# A minibinder against a Bacillota phosphoglucomutase

A tryptophan on a β-strand marks this site on phosphoglucomutase (alpha-D-glucose-1,6-bisphosphate-dependent) from Bacillota. Tyrosines and charged side chains surround it, with largely nonpolar helices to one side and loops to the other. The binder is a helical protein of 80 residues. All structures and binding changes here come from computer prediction, not measurement.

Target sequence, possibly a single domain: MLIAEMAAWYRKQGLTLADALEQLYQRYGYFAENQISIVLKGQEGAARIGRIMDAFRAGKPQSFGRFCVAETIDYLHGYQDIPASNVLRFSMTDGSWFALRPSGTEPKIKFYYYAVNSDPAVSAKAVRDMIQAVTEMIDAVK

Starting binder: MRKLFYLLVNVAEKPPESEESAKEKADAIEILIRQARRDNSDLGVSDSELDGFRESDDVPMIAINLIDKVDDAIEAARRA

Initially, binder helices 1 and 4 meet over that tryptophan, the target's W97, while helix 2 lies against the target's helices. Each mutant is made from the incumbent, the best design so far, and compared with it. Edits always refer to the binder. Both chains have residues named F31 and Q35 at some point, so ownership matters.

## 1. Mutant I31F, D71E

Binder I31, in helix 2, rests against target M6. D71, in helix 4, hydrogen-bonds to target Q35 and forms a salt bridge with target K110. Predicted binding is improved, and this mutant becomes the incumbent.

The phenylalanine lies on target L17, A20 and L24, and E71 keeps both polar contacts. Binder Q35 also reaches target L17, while binder S21 loses its hydrogen bond to target R27. Better coverage of a nonpolar patch is a plausible cause, though the edits are not tested separately.

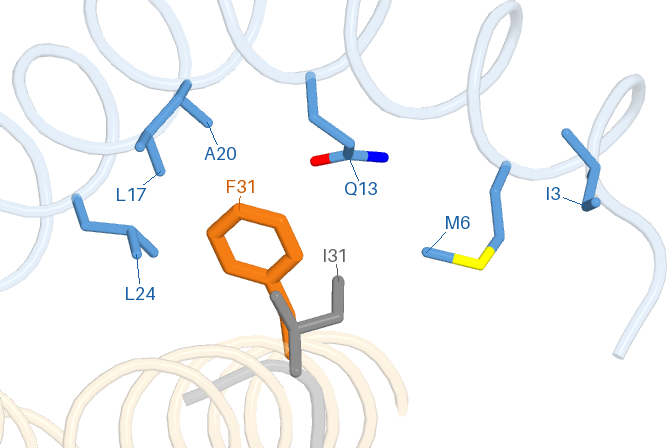
I31F near target M6, L17, A20 and L24, with the old side chain gray, the new one orange and target residues blue. The close-ups each come from a single predicted structure, whose polar contacts are dashed; the text goes by what most predictions agree on, which may be fewer bonds.

## 2. Mutant Q35R, R79N

Binder Q35, in helix 2, leans on target L17, and R79, at the end of helix 4, only grazes target E106. The pair is predicted to be neutral, so the incumbent stays.

R35 still lies against the leucine, presumably through its aliphatic stem, and N79 has no lasting contact. Little is traded at either position.

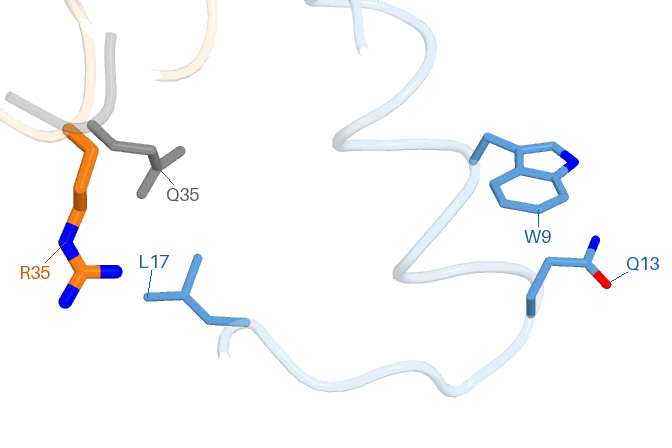
Q35R beside target W9, Q13 and L17.

## 3. Mutant Y6F, K25E

Binder Y6, in helix 1, sits among target F31, E33, W97 and Y114. K25, in helix 2, brushes target Y28. The mutant ranks worse and is dropped.

Both replacements keep the same neighbors, although binder D58 loses its packing on target Y79. The missing hydroxyl or the reversed charge could be responsible, but the contacts offer no clear explanation.

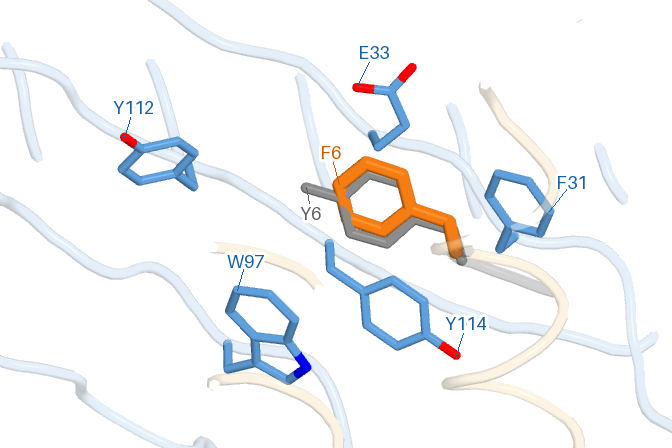
Y6F among target F31, E33, W97, Y112 and Y114.

## 4. Mutant D57K, I62V

Binder D57, in the loop before helix 4, lightly touches target Q80 and D81. I62, in helix 4, packs against target I82. Predicted binding is unchanged, and neither edit is kept.

K57 lies along Q80 and gains a backbone hydrogen bond with D81, while the shorter V62 hardly reaches I82. Either a gain offsets a loss, or both contacts matter little.

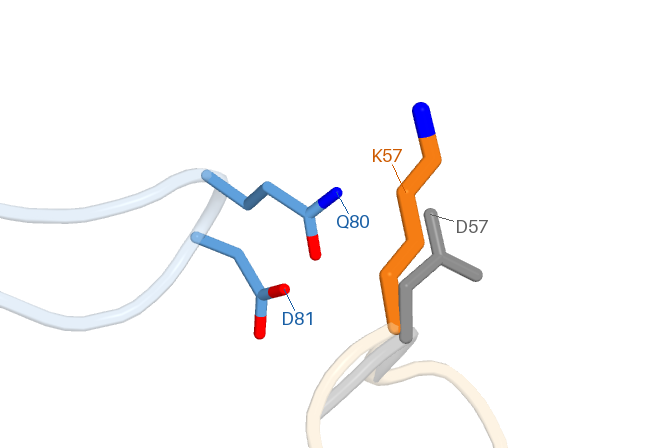
D57K next to target Q80 and D81.

## 5. Mutant N10S, A28V, Q35D, E71V

Binder N10, in helix 1, packs on target F31 and hydrogen-bonds to Y114 and the G29 backbone. In helix 2, A28 skims target L24 and Q35 contacts target L17. Binder E71 pairs with target Q35 and K110. Computed binding goes down sharply, and the mutant is discarded.

V28 now packs on L24, but S10 makes only glancing contacts, and D35 and V71 make no steady ones. Binder F31 also slips off target L17 and A20, and binder L7 off L24. Losses in several regions probably add up, and no single edit can be blamed.

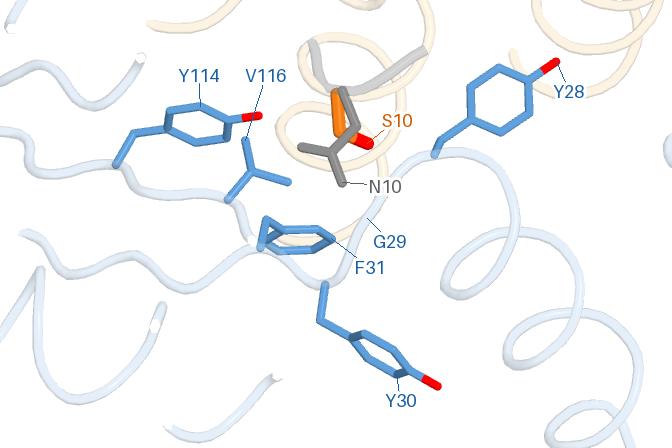
N10S near target Y28, G29, F31 and Y114.

## 6. Mutant E24R, E71R

Both binder glutamates form salt bridges, E24 in helix 2 with target R27 and E71 with target K110. The result is expected to be a much weaker binder and is set aside.

R71 still hydrogen-bonds to target Q35, but each new arginine sits beside a positive charge. Binder R2 also loses its packing on target E33. Turning attraction into repulsion is the likely cause, with each edit's share unknown.

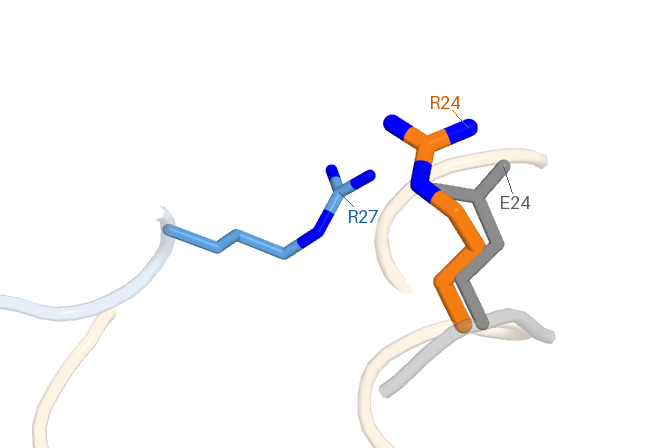
E24R opposite target R27.

## 7. Mutant N10M, I62V

Binder N10 contacts target G29, F31 and Y114, and binder I62 rests on target I82. The mutant ranks about the same, leaving the incumbent in place.

M10 gives up the hydrogen bonds but spreads across target Y25, Y28, G29, Y30, F31 and V116. V62 again draws back from I82, and binder L7 loses target L24. In this aromatic neighborhood, nonpolar packing seems able to replace the asparagine's polar contacts.

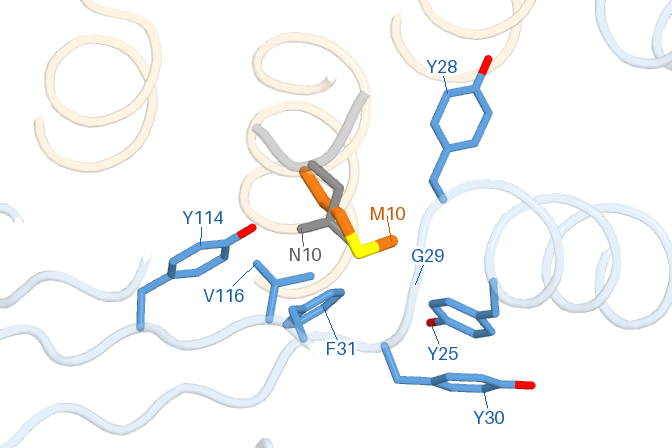
N10M among target Y25, Y28, G29, Y30, F31 and V116.

## 8. Mutant R2F, V11L, F31Y, L32I

In helix 1, binder R2 forms a salt bridge with target E33, and V11 touches target Y28. In helix 2, binder F31 covers target L17, A20 and L24, and L32 also meets L24. Together the edits are predicted to be deleterious, and none is retained.

L11 and I32 keep their partners. F2 moves to target Q35, forfeiting the salt bridge, and Y31 shifts to target A7 and L17. Smaller gains and losses occur around target Q35, Y79 and Y112. The lost charge pair and a hydroxyl brought to a nonpolar patch are both plausible costs.

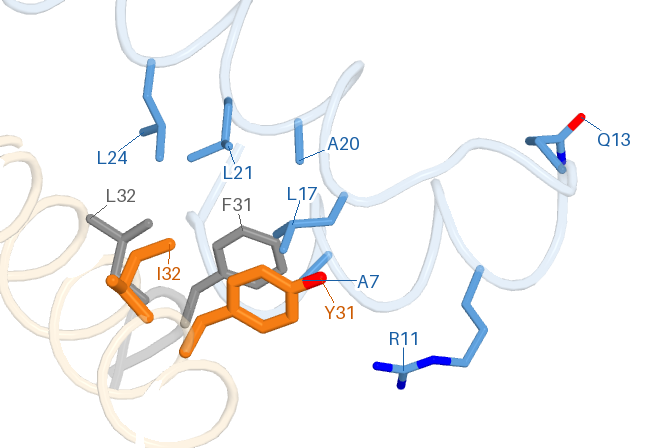
F31Y and L32I near target A7, L17, A20 and L24.

## 9. Mutant V9P, R38L, N65M, D68G

Binder V9, in helix 1, packs on target Y114, while R38 in helix 2 has no regular partner. In helix 4, N65 hydrogen-bonds to target R101, and D68 bridges target R101 and K110 and hydrogen-bonds to Y112. Predicted binding is greatly reduced, so the incumbent stands.

The mutant has no reliable placement on the target, and its contacts cannot be read. Proline and glycine both tend to destabilize helices, and the edits remove R101's polar partners. Either could contribute.

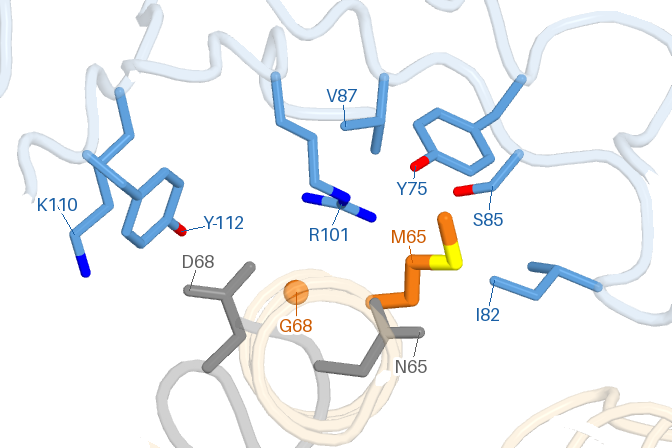
N65M and D68G near target R101, K110 and Y112.

## 10. Mutant K3M, N65Y

Binder K3, in helix 1, lies against target F31, and binder N65 hydrogen-bonds to target R101. This mutant ranks far worse and is not kept.

M3 scarcely touches its neighbor, Y65 finds no stable partner, and the binder shifts position. Binder F31 trades target L17 and A20 for L2, and binder L32 leaves target L24. New contacts with target Y28 and I82 appear. Perhaps tyrosine is too bulky for the asparagine's place, although K3M may also play a part.

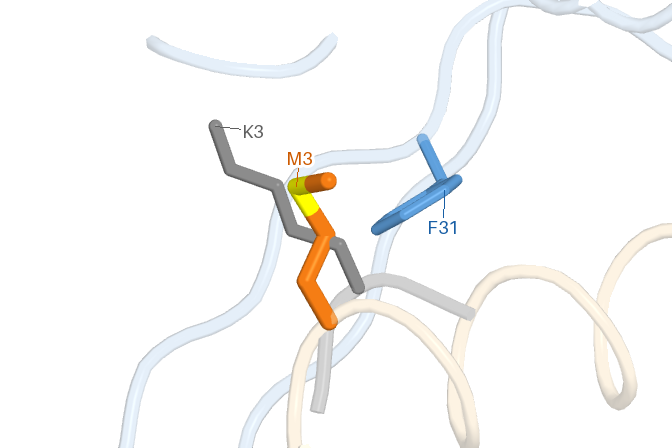
K3M beside target F31.

## 11. Mutant K25A, D57S

Both binder residues are peripheral, K25 grazing target Y28 and D57 grazing target Q80 and D81. Computed binding holds level, and the incumbent is retained.

A25 makes a backbone hydrogen bond with Y28, S57 hydrogen-bonds to Q80 and D81, and binder F31 picks up target I3. Hydrogen bonds at the rim compete with water, which may explain why they add nothing here.

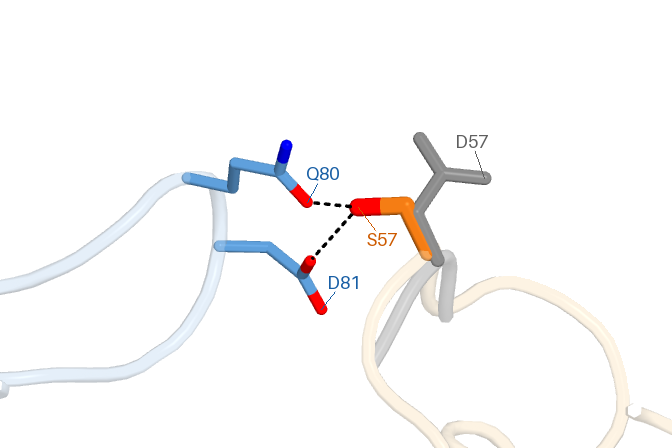
D57S alongside target Q80 and D81.

## 12. Mutant N10L, E24D

Binder N10 sits against target G29, F31 and Y114, and binder E24 pairs with target R27. The edits are predicted to be neutral and are not carried forward.

Like methionine, L10 exchanges hydrogen bonds for packing, here on target Y25, Y28, G29, F31 and V116. D24 preserves the salt bridge, suggesting that charge matters more than length there. Binder A28 gains target I3, while K3 and L7 lose some packing.

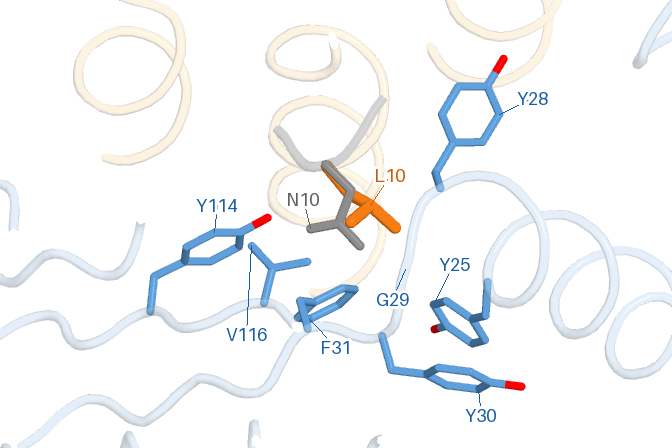
N10L among target Y25, Y28, G29, F31 and V116.

## 13. Mutant Y6W, Q35I, P60S, N65R

Binder Y6 nestles among target F31, E33, W97 and Y114, and binder Q35 touches target L17. In helix 4, P60 packs on target R89 and W97, and N65 bonds to target R101. Computed binding goes down steeply, and the mutant is dropped.

No dependable binding position emerges, so explanations are tentative. Tryptophan may overfill the tyrosine's space, serine offers W97 less nonpolar surface, and R65 would face another arginine.

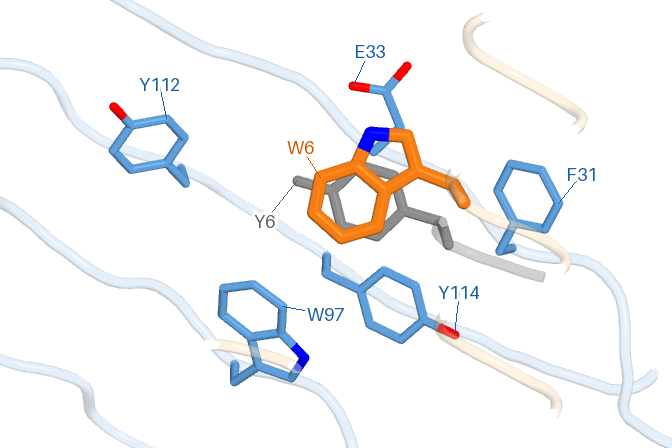
Y6W with target F31, E33, W97 and Y114.

## 14. Mutant F31W, S56R

Binder F31 lies on target L17, A20 and L24. S56, in the loop before helix 4, hydrogen-bonds to target D81. The mutant is expected to be a weaker binder, and the incumbent stays.

W31 reaches target M6, L17, L21 and L24, but R56 makes no lasting contact despite the nearby acid. Binder L7, Q35 and I62 all lose packing. The larger ring may push neighbors away, or the lost hydrogen bond may be the cost.

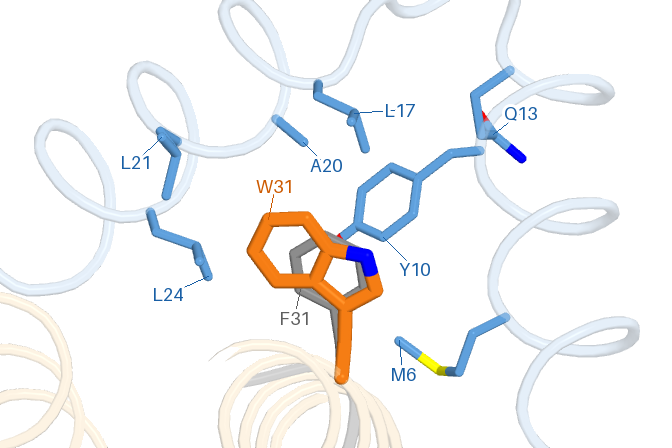
F31W against target M6, L17, L21 and L24.

## 15. Mutant K3R, L7A, S21A, N40F

In helix 1, binder K3 contacts target F31, and L7 packs on target L24 and Y25. In helix 2, S21 brushes target R27, and N40 has no steady partner. The combination is predicted to be beneficial and becomes the incumbent.

R3 now lies on target L21, while A7 only skims L21 and F31. A21 still just brushes R27, and F40 makes no steady contact. A smaller residue at 7 may leave room for the arginine, and alanine favors helices, but the contacts do not clearly account for the gain.

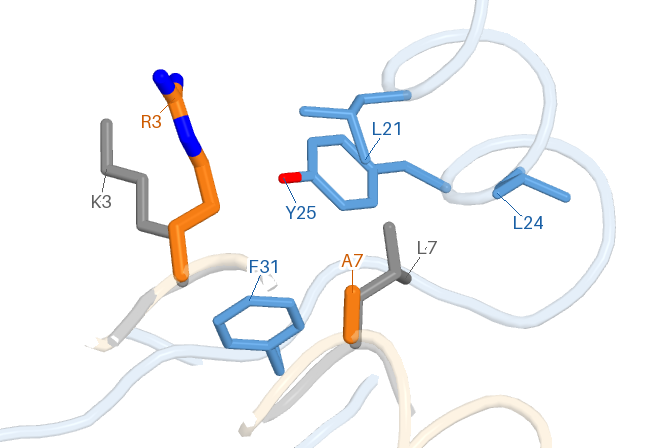
L7A and K3R near target L21, L24, Y25 and F31.

## 16. Mutant A28R, D58E, M61L, I64Y

Binder A28 is in light contact with target L24. Loop residue D58 hydrogen-bonds to target Y75 and forms a salt bridge with R89. In helix 4, M61 packs on target Y75, I82 and V87, and I64 on W97 and Y112. The mutant ranks far worse and is discarded.

E58 keeps the aspartate's contacts, R28 reaches target Y28, and Y64 adds target V87, A99 and R101. However, binder L61 and I62 both miss target I82, and the hydrogen bonds from binder K25 and S56 disappear. The bulkier residues may pry the binder off the target's loop, though none is tested alone.

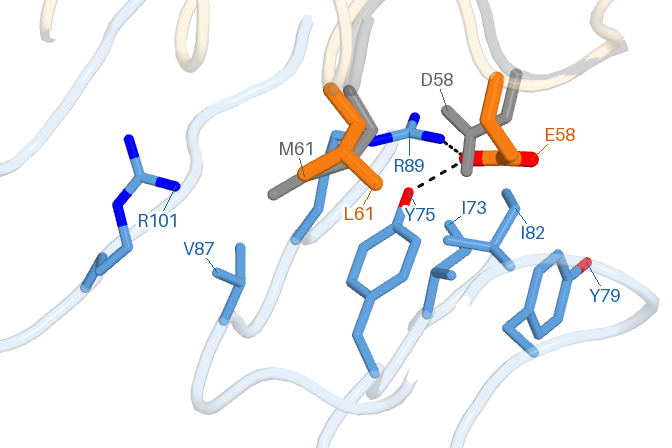
D58E and M61L near target Y75, Y79, I82, V87 and R89.

## The resulting design

The best design is mutant 15, which carries I31F and D71E together with K3R, L7A, S21A and N40F. It ranks far better than the start, and its interface is predicted with confidence.

Final binder: MRRLFYALVNVAEKPPESEEAAKEKADAIEFLIRQARRDFSDLGVSDSELDGFRESDDVPMIAINLIDKVEDAIEAARRA

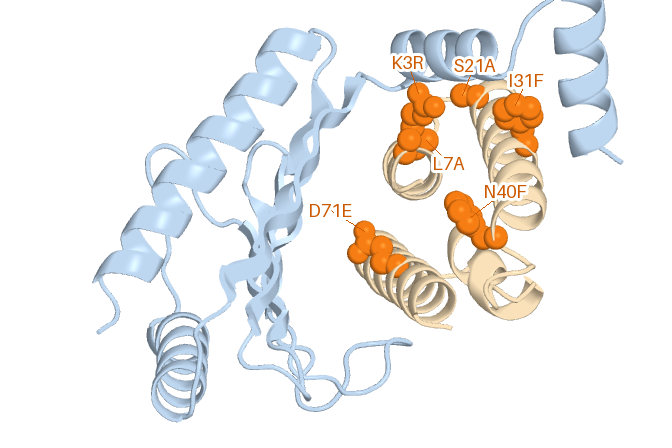
The final complex, with the target pale blue, the binder pale orange and side chains that differ from the start as orange spheres.

## What this target wants

The predictions favor a nonpolar core flanked by matched charges, though most evidence comes from combined edits. Binder Y6, P60 and I64 surround target W97, and M61 covers Y75, I82 and V87. On the target's helical patch, phenylalanine at binder position 31 belongs to the best designs, while mutants with tyrosine or tryptophan there rank worse. R3 with a small residue at 7 is also part of the best combination.

The favored binder places acids at 24, 58, 68 and 71, facing target R27, R89, R101 and K110, and arginine at 2, facing E33. Asparagine suits position 65, and every mutant replacing it ranks far worse. Position 10 accepts asparagine, methionine or leucine, and the rim tolerates variation at 57 and 62.

The predictions argue against positive charges facing the target's basic residues, larger rings at 6 or 64, and proline or glycine within the contacting helices. Extra contacts alone do not reliably improve predicted binding, especially when existing ones are lost.